User: What chemical problem does this site on the DUF7674 domain-containing protein pose for a nanobody?

Target: MSAWRREALKRLPECKRTIEEVDNPMALWTELLGKCEEAYTTSKEDMIRRFYEFAWWCWKSQSDDVRTAVACAFYEHLPRNPKMRRDLPRRFGRETFEELREVFCYLLSLQEAAEFDREYLEAEREFVRRTWRRAD

Starting nanobody: DVQLQASGGGSVQAGGSLRLSCVASQNISSFKSMGWYRQVPGSQRERVALIVSGVLLYAGSVEGRFTISRDNAKNSIYLQMNNLKPEDSAVYYCRASNSGSYWGQGTQVTVSS

The predicted pose of the binder on its target:
């Protein structure tokens, strides 16, 4: 069994049938995007968190196929879904966002990308500002 | 203060090939993203090919025909453009990015029918 299939089954047992039926990482992430969108629609926070954790595991993989799949079939599509777009600042830290920024923006026009980038950084700064105020 | 120097453009017949080069003035291994954009007069720049942390991304219109590559020892990235079409005619710009964005001056590619 491929490492990516084993890891997917471990992290996303709710998607077992889908994970077992796909033949490759690109097919996997094509299906998982839809499942993640369903999780947002039904507000399944724990499942949403595990989608992002598995996506990051895939992005850091040494396998080119696995990294390309999560970039092209998952990360690139997130800013085009309004619910997921608004949620991204909660899912990533600054370093992670900067590493994925160009992937997130790849399907956007340059104007749309600039707008997305500005919105993301402003939301992130507000989150950090609130956290530091509480520490005072 | 990062300077990017793009070269390798020119005129070719449709079906021909060109190889663009972009040399950085500083070590390119620290950039999170590097790649090529193109612009036709009157239009916005569009993405052609990127390297993001080792992942290669291509515009659909060039996939299978163009190949981006990187040589850290020469502080350079390249765009091999095969089977060129008239619609590939544009000024091609290289870009490098981390927390800021740096652009090359561009190199003209003209593809004749």
């Amino acid at each position: 069994m491929s490492a990516w299939r084993r890891e997917a089954l471990k992290r996303l047992p709710e998607c077992k049938r889908t994970i077992e039926e796909v033949d490759n990482p690109m097919a996997l992430w094509t299906e998982l995007l839809g499942k993640c969108e369903e999780a947002y629609t039904t507000s399944k926070e724990d499942m949403i968190r595990r989608f992002y954790e598995f996506a990051w595991w895939c992005w850091k993989s040494q396998s080119d196929d696995v990294r390309t799949a999560v970039a092209c079939a998952f990360y690139e599509h997130l800013p085009r879904n309004p619910k997921m777009r608004r949620d991204l600042p909660r899912r990533f830290g600054r370093e992670t966002f900067e590493e994925l920024r160009e992937v997130f923006c790849y399907l956007l026009s340059l104007q749309e990308a600039a707008e997305f980038d500005r919105e993301y950084l402003e939301a992130e700064r507000e989150f950090v500002r609130r956290t530091w105020r509480r520490a005072d | 203060d990062v300077q990017l120097q793009a070269s390798g453009g020119g005129s070719v017949q449709a079906g021909g090939s060109l190889r663009l080069s972009c040399v950085a003035s500083q070590n390119i291994s620290s950039f999170k993203s590097m790649g090529w954009y193109r612009q036709v007069p009157g239009s916005q720049r569009e993405r052609v090919a990127l390297i993001v942390s080792g992942v290669l991304l291509y515009a659909g219109s060039v996939e299978g025909r163009f190949t981006i590559s990187r040589d850290n020892a020469k502080n350079s990235i390249y765009l091999q453009m095969n089977n060129l079409k008239p619609e590939d005619s544009a000024v091609y710009y290289c870009r490098a990015s981390n927390s800021g964005s740096y652009w090359g001056q561009g190199t003209q590619v003209t593809v004749s029918s």

Expert: The surface is mostly helical and mixes acidic and basic side chains with aromatic and aliphatic ones. A binder has to cover the greasy parts without burying charges unpartnered. Every structure and outcome here is a computed prediction, not an assay result. Numbering runs sequentially along each chain, not by an antibody scheme.

User: The first step makes S53N and Y58F in CDR2. The starting design has no reliable placement, so neither old residue has known contacts. What are they likely to do to binding?

Expert: Likely enhance it, and this becomes the current lead. N53 rests against target W59 and hydrogen-bonds to its backbone, while its own backbone bonds to target R67. The backbone of F58 bonds to target Y106. These contacts may anchor CDR2, though neither replacement can be credited alone.

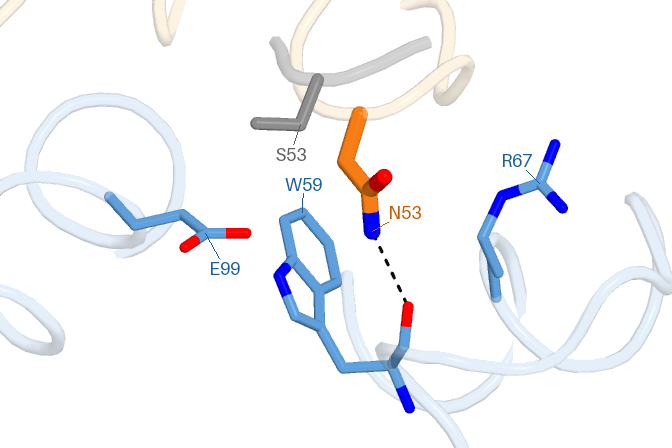
S53N beside target W59, R67 and E99, with the old side chain gray, the new one orange and target residues blue. Here and below, any dashes link polar atoms that lie close in one sampled model; only those that persist from model to model count as bonds in the text.

User: If N53D, at that contact with target W59 and R67, were the only difference from the current lead, would binding remain the same?

Expert: No, it is predicted to fall sharply, with no dependable pose. Aspartate has asparagine's shape but carries a charge and lacks the amide hydrogen-bond donor, which the backbone of target W59 probably needs. N53 stays.

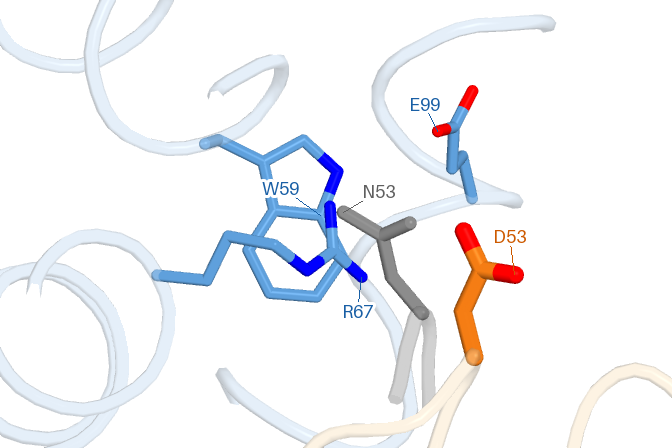
N53D with target W59, R67 and E99.

User: Binder L57 lies against target V103 and Y106, while S97 in CDR3 has no consistent contact. If I introduce L57K and S97Y, does binding go down?

Expert: No, it is expected to go up, and both are carried forward. K57 lies along target C72 and Y106 and forms a salt bridge with E76. Y97 hydrogen-bonds to target E98 and leans on R101 and E102. Binder R47 and L50 also gain contact with target Y106. Lysine plausibly suits a spot with a greasy approach and an acidic end, but the tyrosine may contribute too.

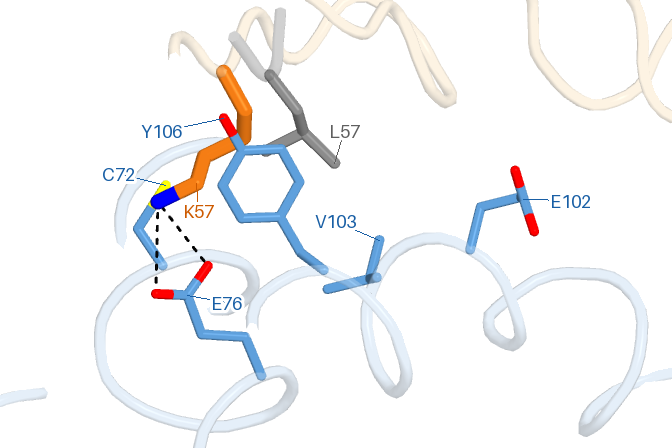
L57K with target C72, E76, E102, V103 and Y106.

User: Next come K57P, Y97W and S99D. K57 and Y97 hold those new contacts, and binder S99 only grazes target E98. Is this a better or a worse binder?

Expert: A much worse one in the prediction, with no trustworthy placement, so the current lead stands. Proline cannot form the salt bridge, tryptophan lacks tyrosine's hydroxyl, and aspartate brings negative charge toward target glutamates. Any of these could be responsible.

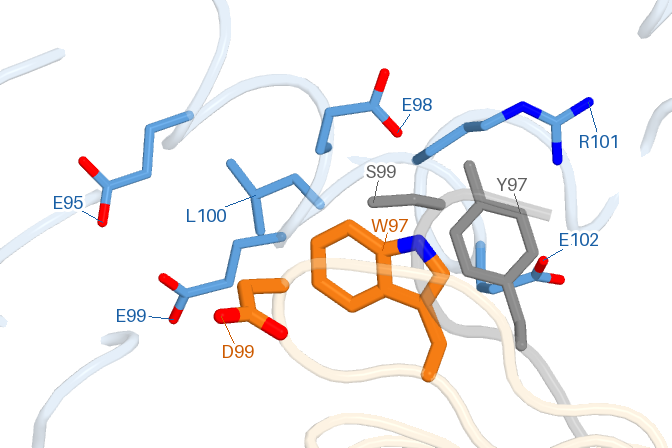
Y97W and S99D with target E95, E98, E99, L100, R101 and E102.

User: Now take M34G, Y97S and N98G. Binder M34 and N98 have no lasting contacts, while Y97 touches target E98, R101 and E102. Does this variant retain, exceed or fall short of the current lead's binding?

Expert: It exceeds it in the model, and all are kept. The restored S97 sits against target E102 and hydrogen-bonds to it, and the backbone of G98 bonds to target R101. Binder W103 reaches target L110, and binder R95 no longer lies near the like-charged R101. Smaller residues may let CDR3 settle closer. G34 makes no regular contact, and its share is unknown.

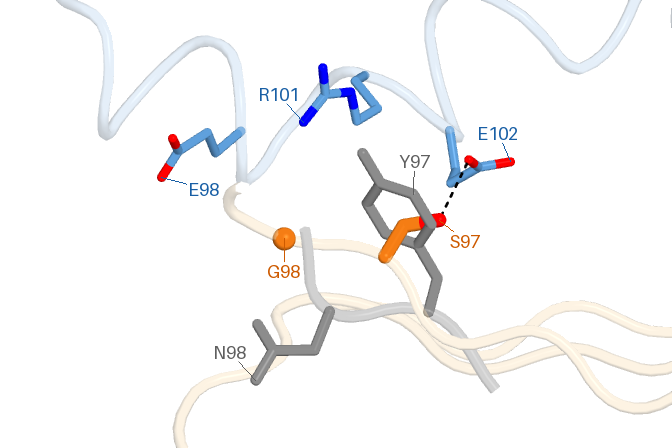
Y97S and N98G with target E98, R101 and E102.

User: Binder K57 still touches target C72 and Y106 and pairs with E76. Does K57R hurt binding?

Expert: No, it is predicted to help, giving a new current lead. R57 keeps those contacts and also lies against E76. Its broad, flat guanidinium probably covers this patch better than lysine's amine while preserving the charge.

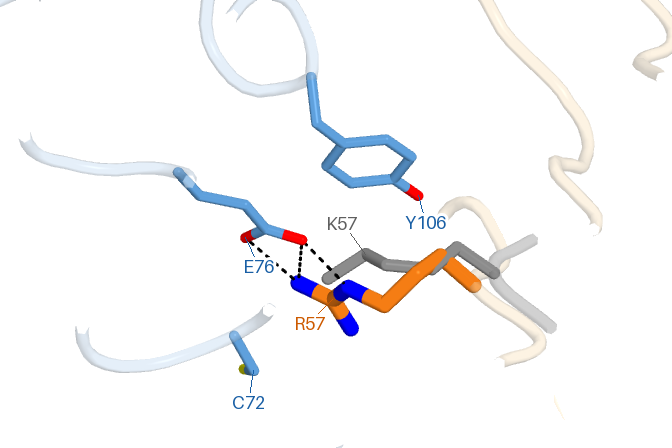
K57R with target C72, E76 and Y106.

User: Binder L50 sits against target E102 and Y106. What is L50W likely to do to binding?

Expert: Likely diminish it greatly, so leucine stays. W50 touches E102 but loses Y106, and a new salt bridge from binder R47 to E102 does not compensate. The indole may be too bulky for this space.

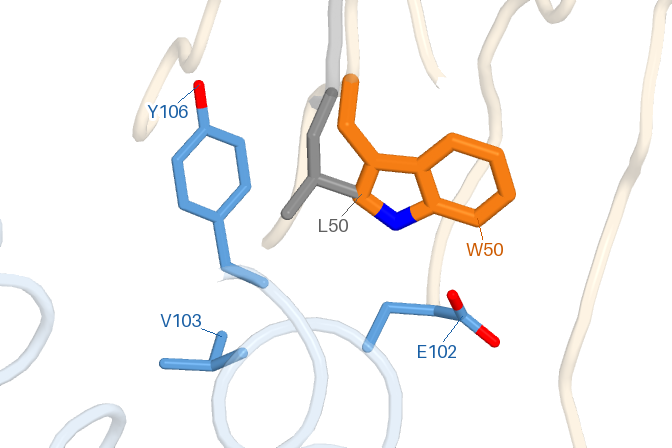
L50W with target E102, V103 and Y106.

User: Binder S33 in CDR1 also touches target E102. If S33N and L50F were the only differences, would binding remain the same?

Expert: No, the predicted decrease is large, and neither is kept. F50 retains both of leucine's partners, but N33 only brushes target E98 and E99. Binder S97 loses E102 and G98 loses R101, while binder Y37 gains a hydrogen bond to E102 and R95 comes near R101's like charge. Extra bulk at either position could be displacing CDR3.

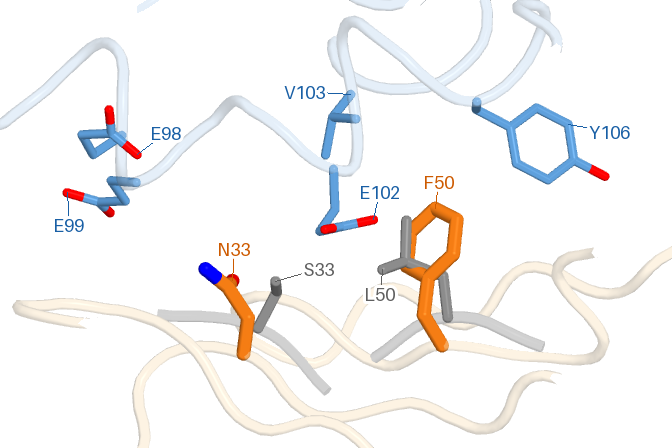
L50F and S33N with target E98, E99, E102, V103 and Y106.

User: Binder S97 hydrogen-bonds to target E102, and S99 skims target E98 and R101. If I introduce S97P and S99N, does binding go down?

Expert: Yes, it drops steeply in the prediction, and the current lead is unchanged. P97 just grazes target E98, and N99 has no stable contact. Binder S33 loses E102 and G98 loses R101, although binder Y37 now bonds to E102 and V55 meets target A71. Proline removes the hydroxyl and constrains the loop, a plausible cause that cannot be separated from S99N.

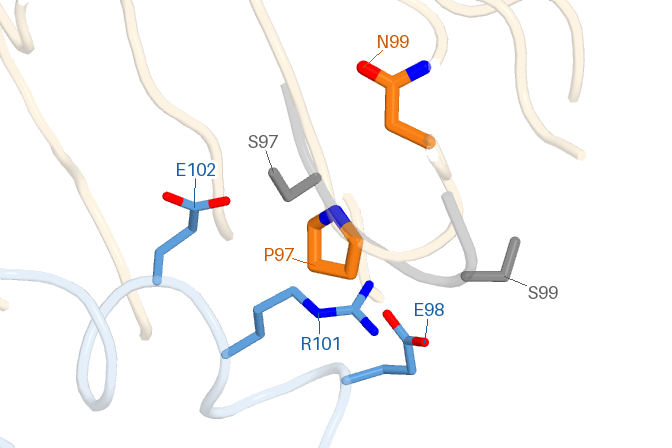
S97P and S99N with target E98, R101 and E102.

User: What about L50I and S97V? Both old residues touch target E102, with L50 also on Y106. Better binder or worse?

Expert: Far worse, as modelled, so both are dropped. I50 keeps the same partners, and V97 touches E102 but cannot hydrogen-bond through its side chain. Binder Y37 bonds to E102, while G98 loses target R101 and W103 loses target L110. The missing hydroxyl may matter, as may branching near the backbone at either position.

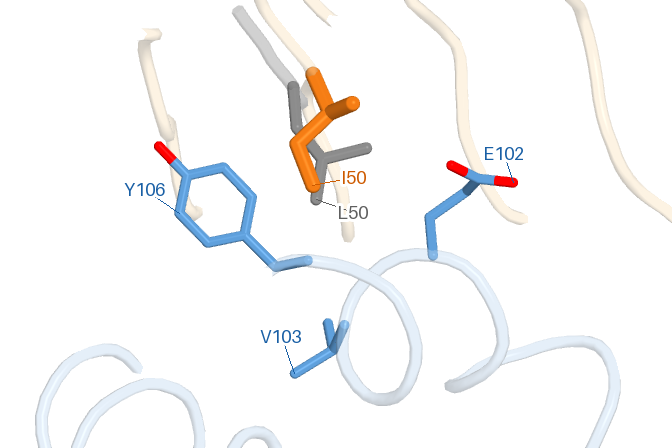
L50I with target E102, V103 and Y106.

User: Take S97R alone, replacing the serine bonded to target E102. Does it retain, exceed or fall short of the current lead's binding?

Expert: It is predicted to fall short, and serine stays. R97 forms salt bridges with target E102 and D117, but also presses against the positive R101. Repulsion and the cost of fixing a long side chain may outweigh the new pairings.

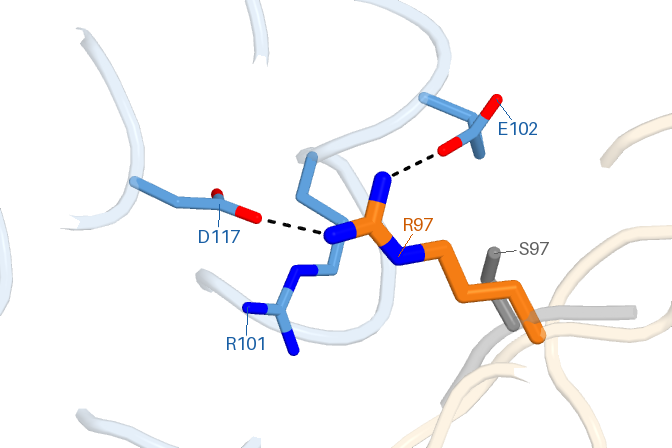
S97R with target R101, E102 and D117.

User: Binder V52 rests on target W59, and the backbone of G98 bonds to target R101. Do V52F and G98Y hurt binding?

Expert: Yes, badly in the prediction, with no credible pose, so neither is adopted. Either ring could crowd a close fit, and losing glycine may also restrict the shape of CDR3.

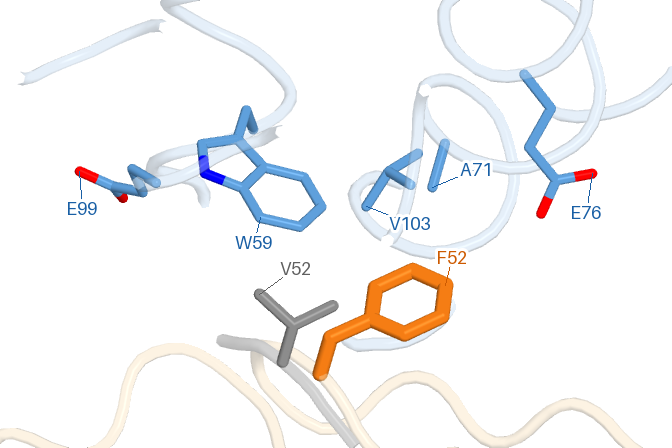
V52F with target W59, A71, E76, E99 and V103.

User: V52I changes that same contact with target W59, and comes with G54Q, where the binder's glycine lightly touches target R67. What are they likely to do to binding?

Expert: Likely weaken it greatly, leaving no reliable placement, so the current lead holds. Isoleucine is only slightly larger than valine, but space may be tight, or the CDR2 turn may need glycine. Without a pose, contacts cannot settle it.

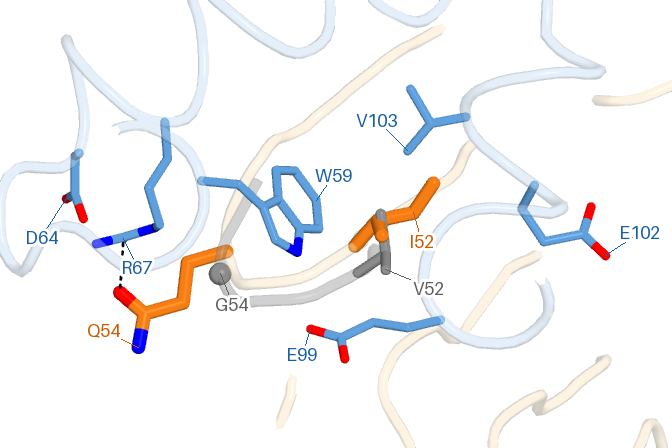
V52I and G54Q with target W59, D64, R67, E99, E102 and V103.

User: Binder R95 forms a salt bridge with target E102. If R95G were the only difference, would binding remain the same?

Expert: No, it is expected to decrease sharply, so arginine is retained. G95 makes no persistent contact. Hydrogen bonds from binder S97 to target E102, G98 to R101 and R47 to Y106 also disappear, though binder V55 gains target A71. The salt bridge probably helps position the surrounding interface.

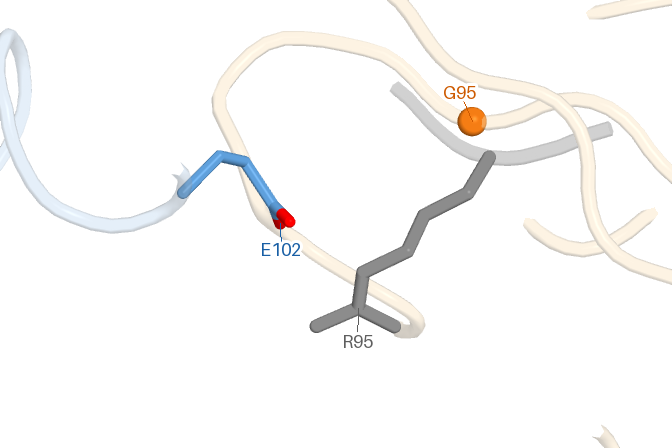
R95G with target E102.

User: Binder F31 has no regular contact, K32 lies against target E98 and E99, and S97 bonds to E102. If I introduce F31L, K32R and S97T, does binding go down?

Expert: Yes, it is predicted to drop, and none is kept. L31 remains uninvolved, and R32 keeps lysine's contacts while adding a salt bridge to E99. T97 touches E102 but loses the hydrogen bond, perhaps because its methyl misdirects the hydroxyl. That may outweigh the new bridge, though the effects cannot be separated.

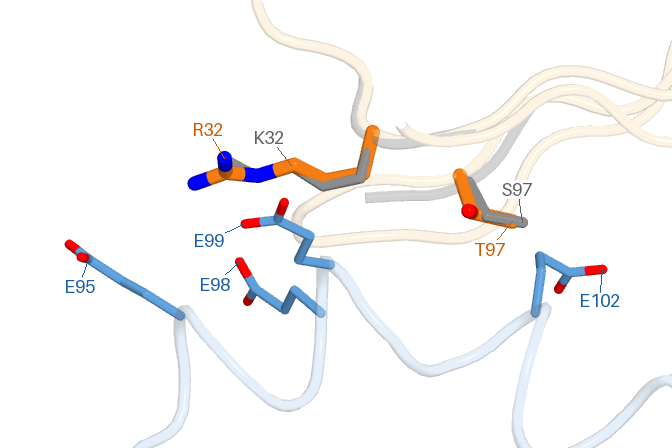
K32R and S97T with target E95, E98, E99 and E102.

User: Which design comes out best overall?

Expert: The one carrying M34G, S53N, L57R, Y58F and N98G. Its predicted binding is far better than the start's, and its interface is modelled with confidence.

Final nanobody: DVQLQASGGGSVQAGGSLRLSCVASQNISSFKSGGWYRQVPGSQRERVALIVNGVLRFAGSVEGRFTISRDNAKNSIYLQMNNLKPEDSAVYYCRASGSGSYWGQGTQVTVSS

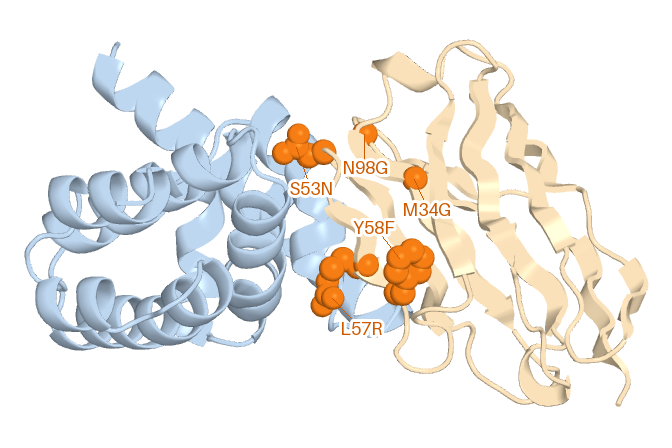
The final complex, with the target pale blue, the binder pale orange and side chains that differ from the start as orange spheres.

User: What does this target want from a binder?

Expert: Around target W59 and R67, the predictions favor a neutral amide at binder position 53, flanked by compact V52, G54 and V55. Target E76 favors a long positive side chain at 57, with arginine ahead of lysine. Target Y106 is held by binder R47, L50, R57 and the backbone of F58, and target L110 by framework Y37, R45 and W103.

At target E102, they favor binder R95 for the salt bridge and a small hydrogen-bonding serine at 97, with S33 alongside and G98 offering its backbone to target R101.

They disfavor an acid at binder 53, tryptophan at 50, arginine at 97 and removal of R95. Proline at 57 or 97 and added bulk at 33, 52, 54 or 98 are also suspect, though seen only in combinations. An extra salt bridge does not ensure better predicted binding when it displaces existing contacts or brings like charges together.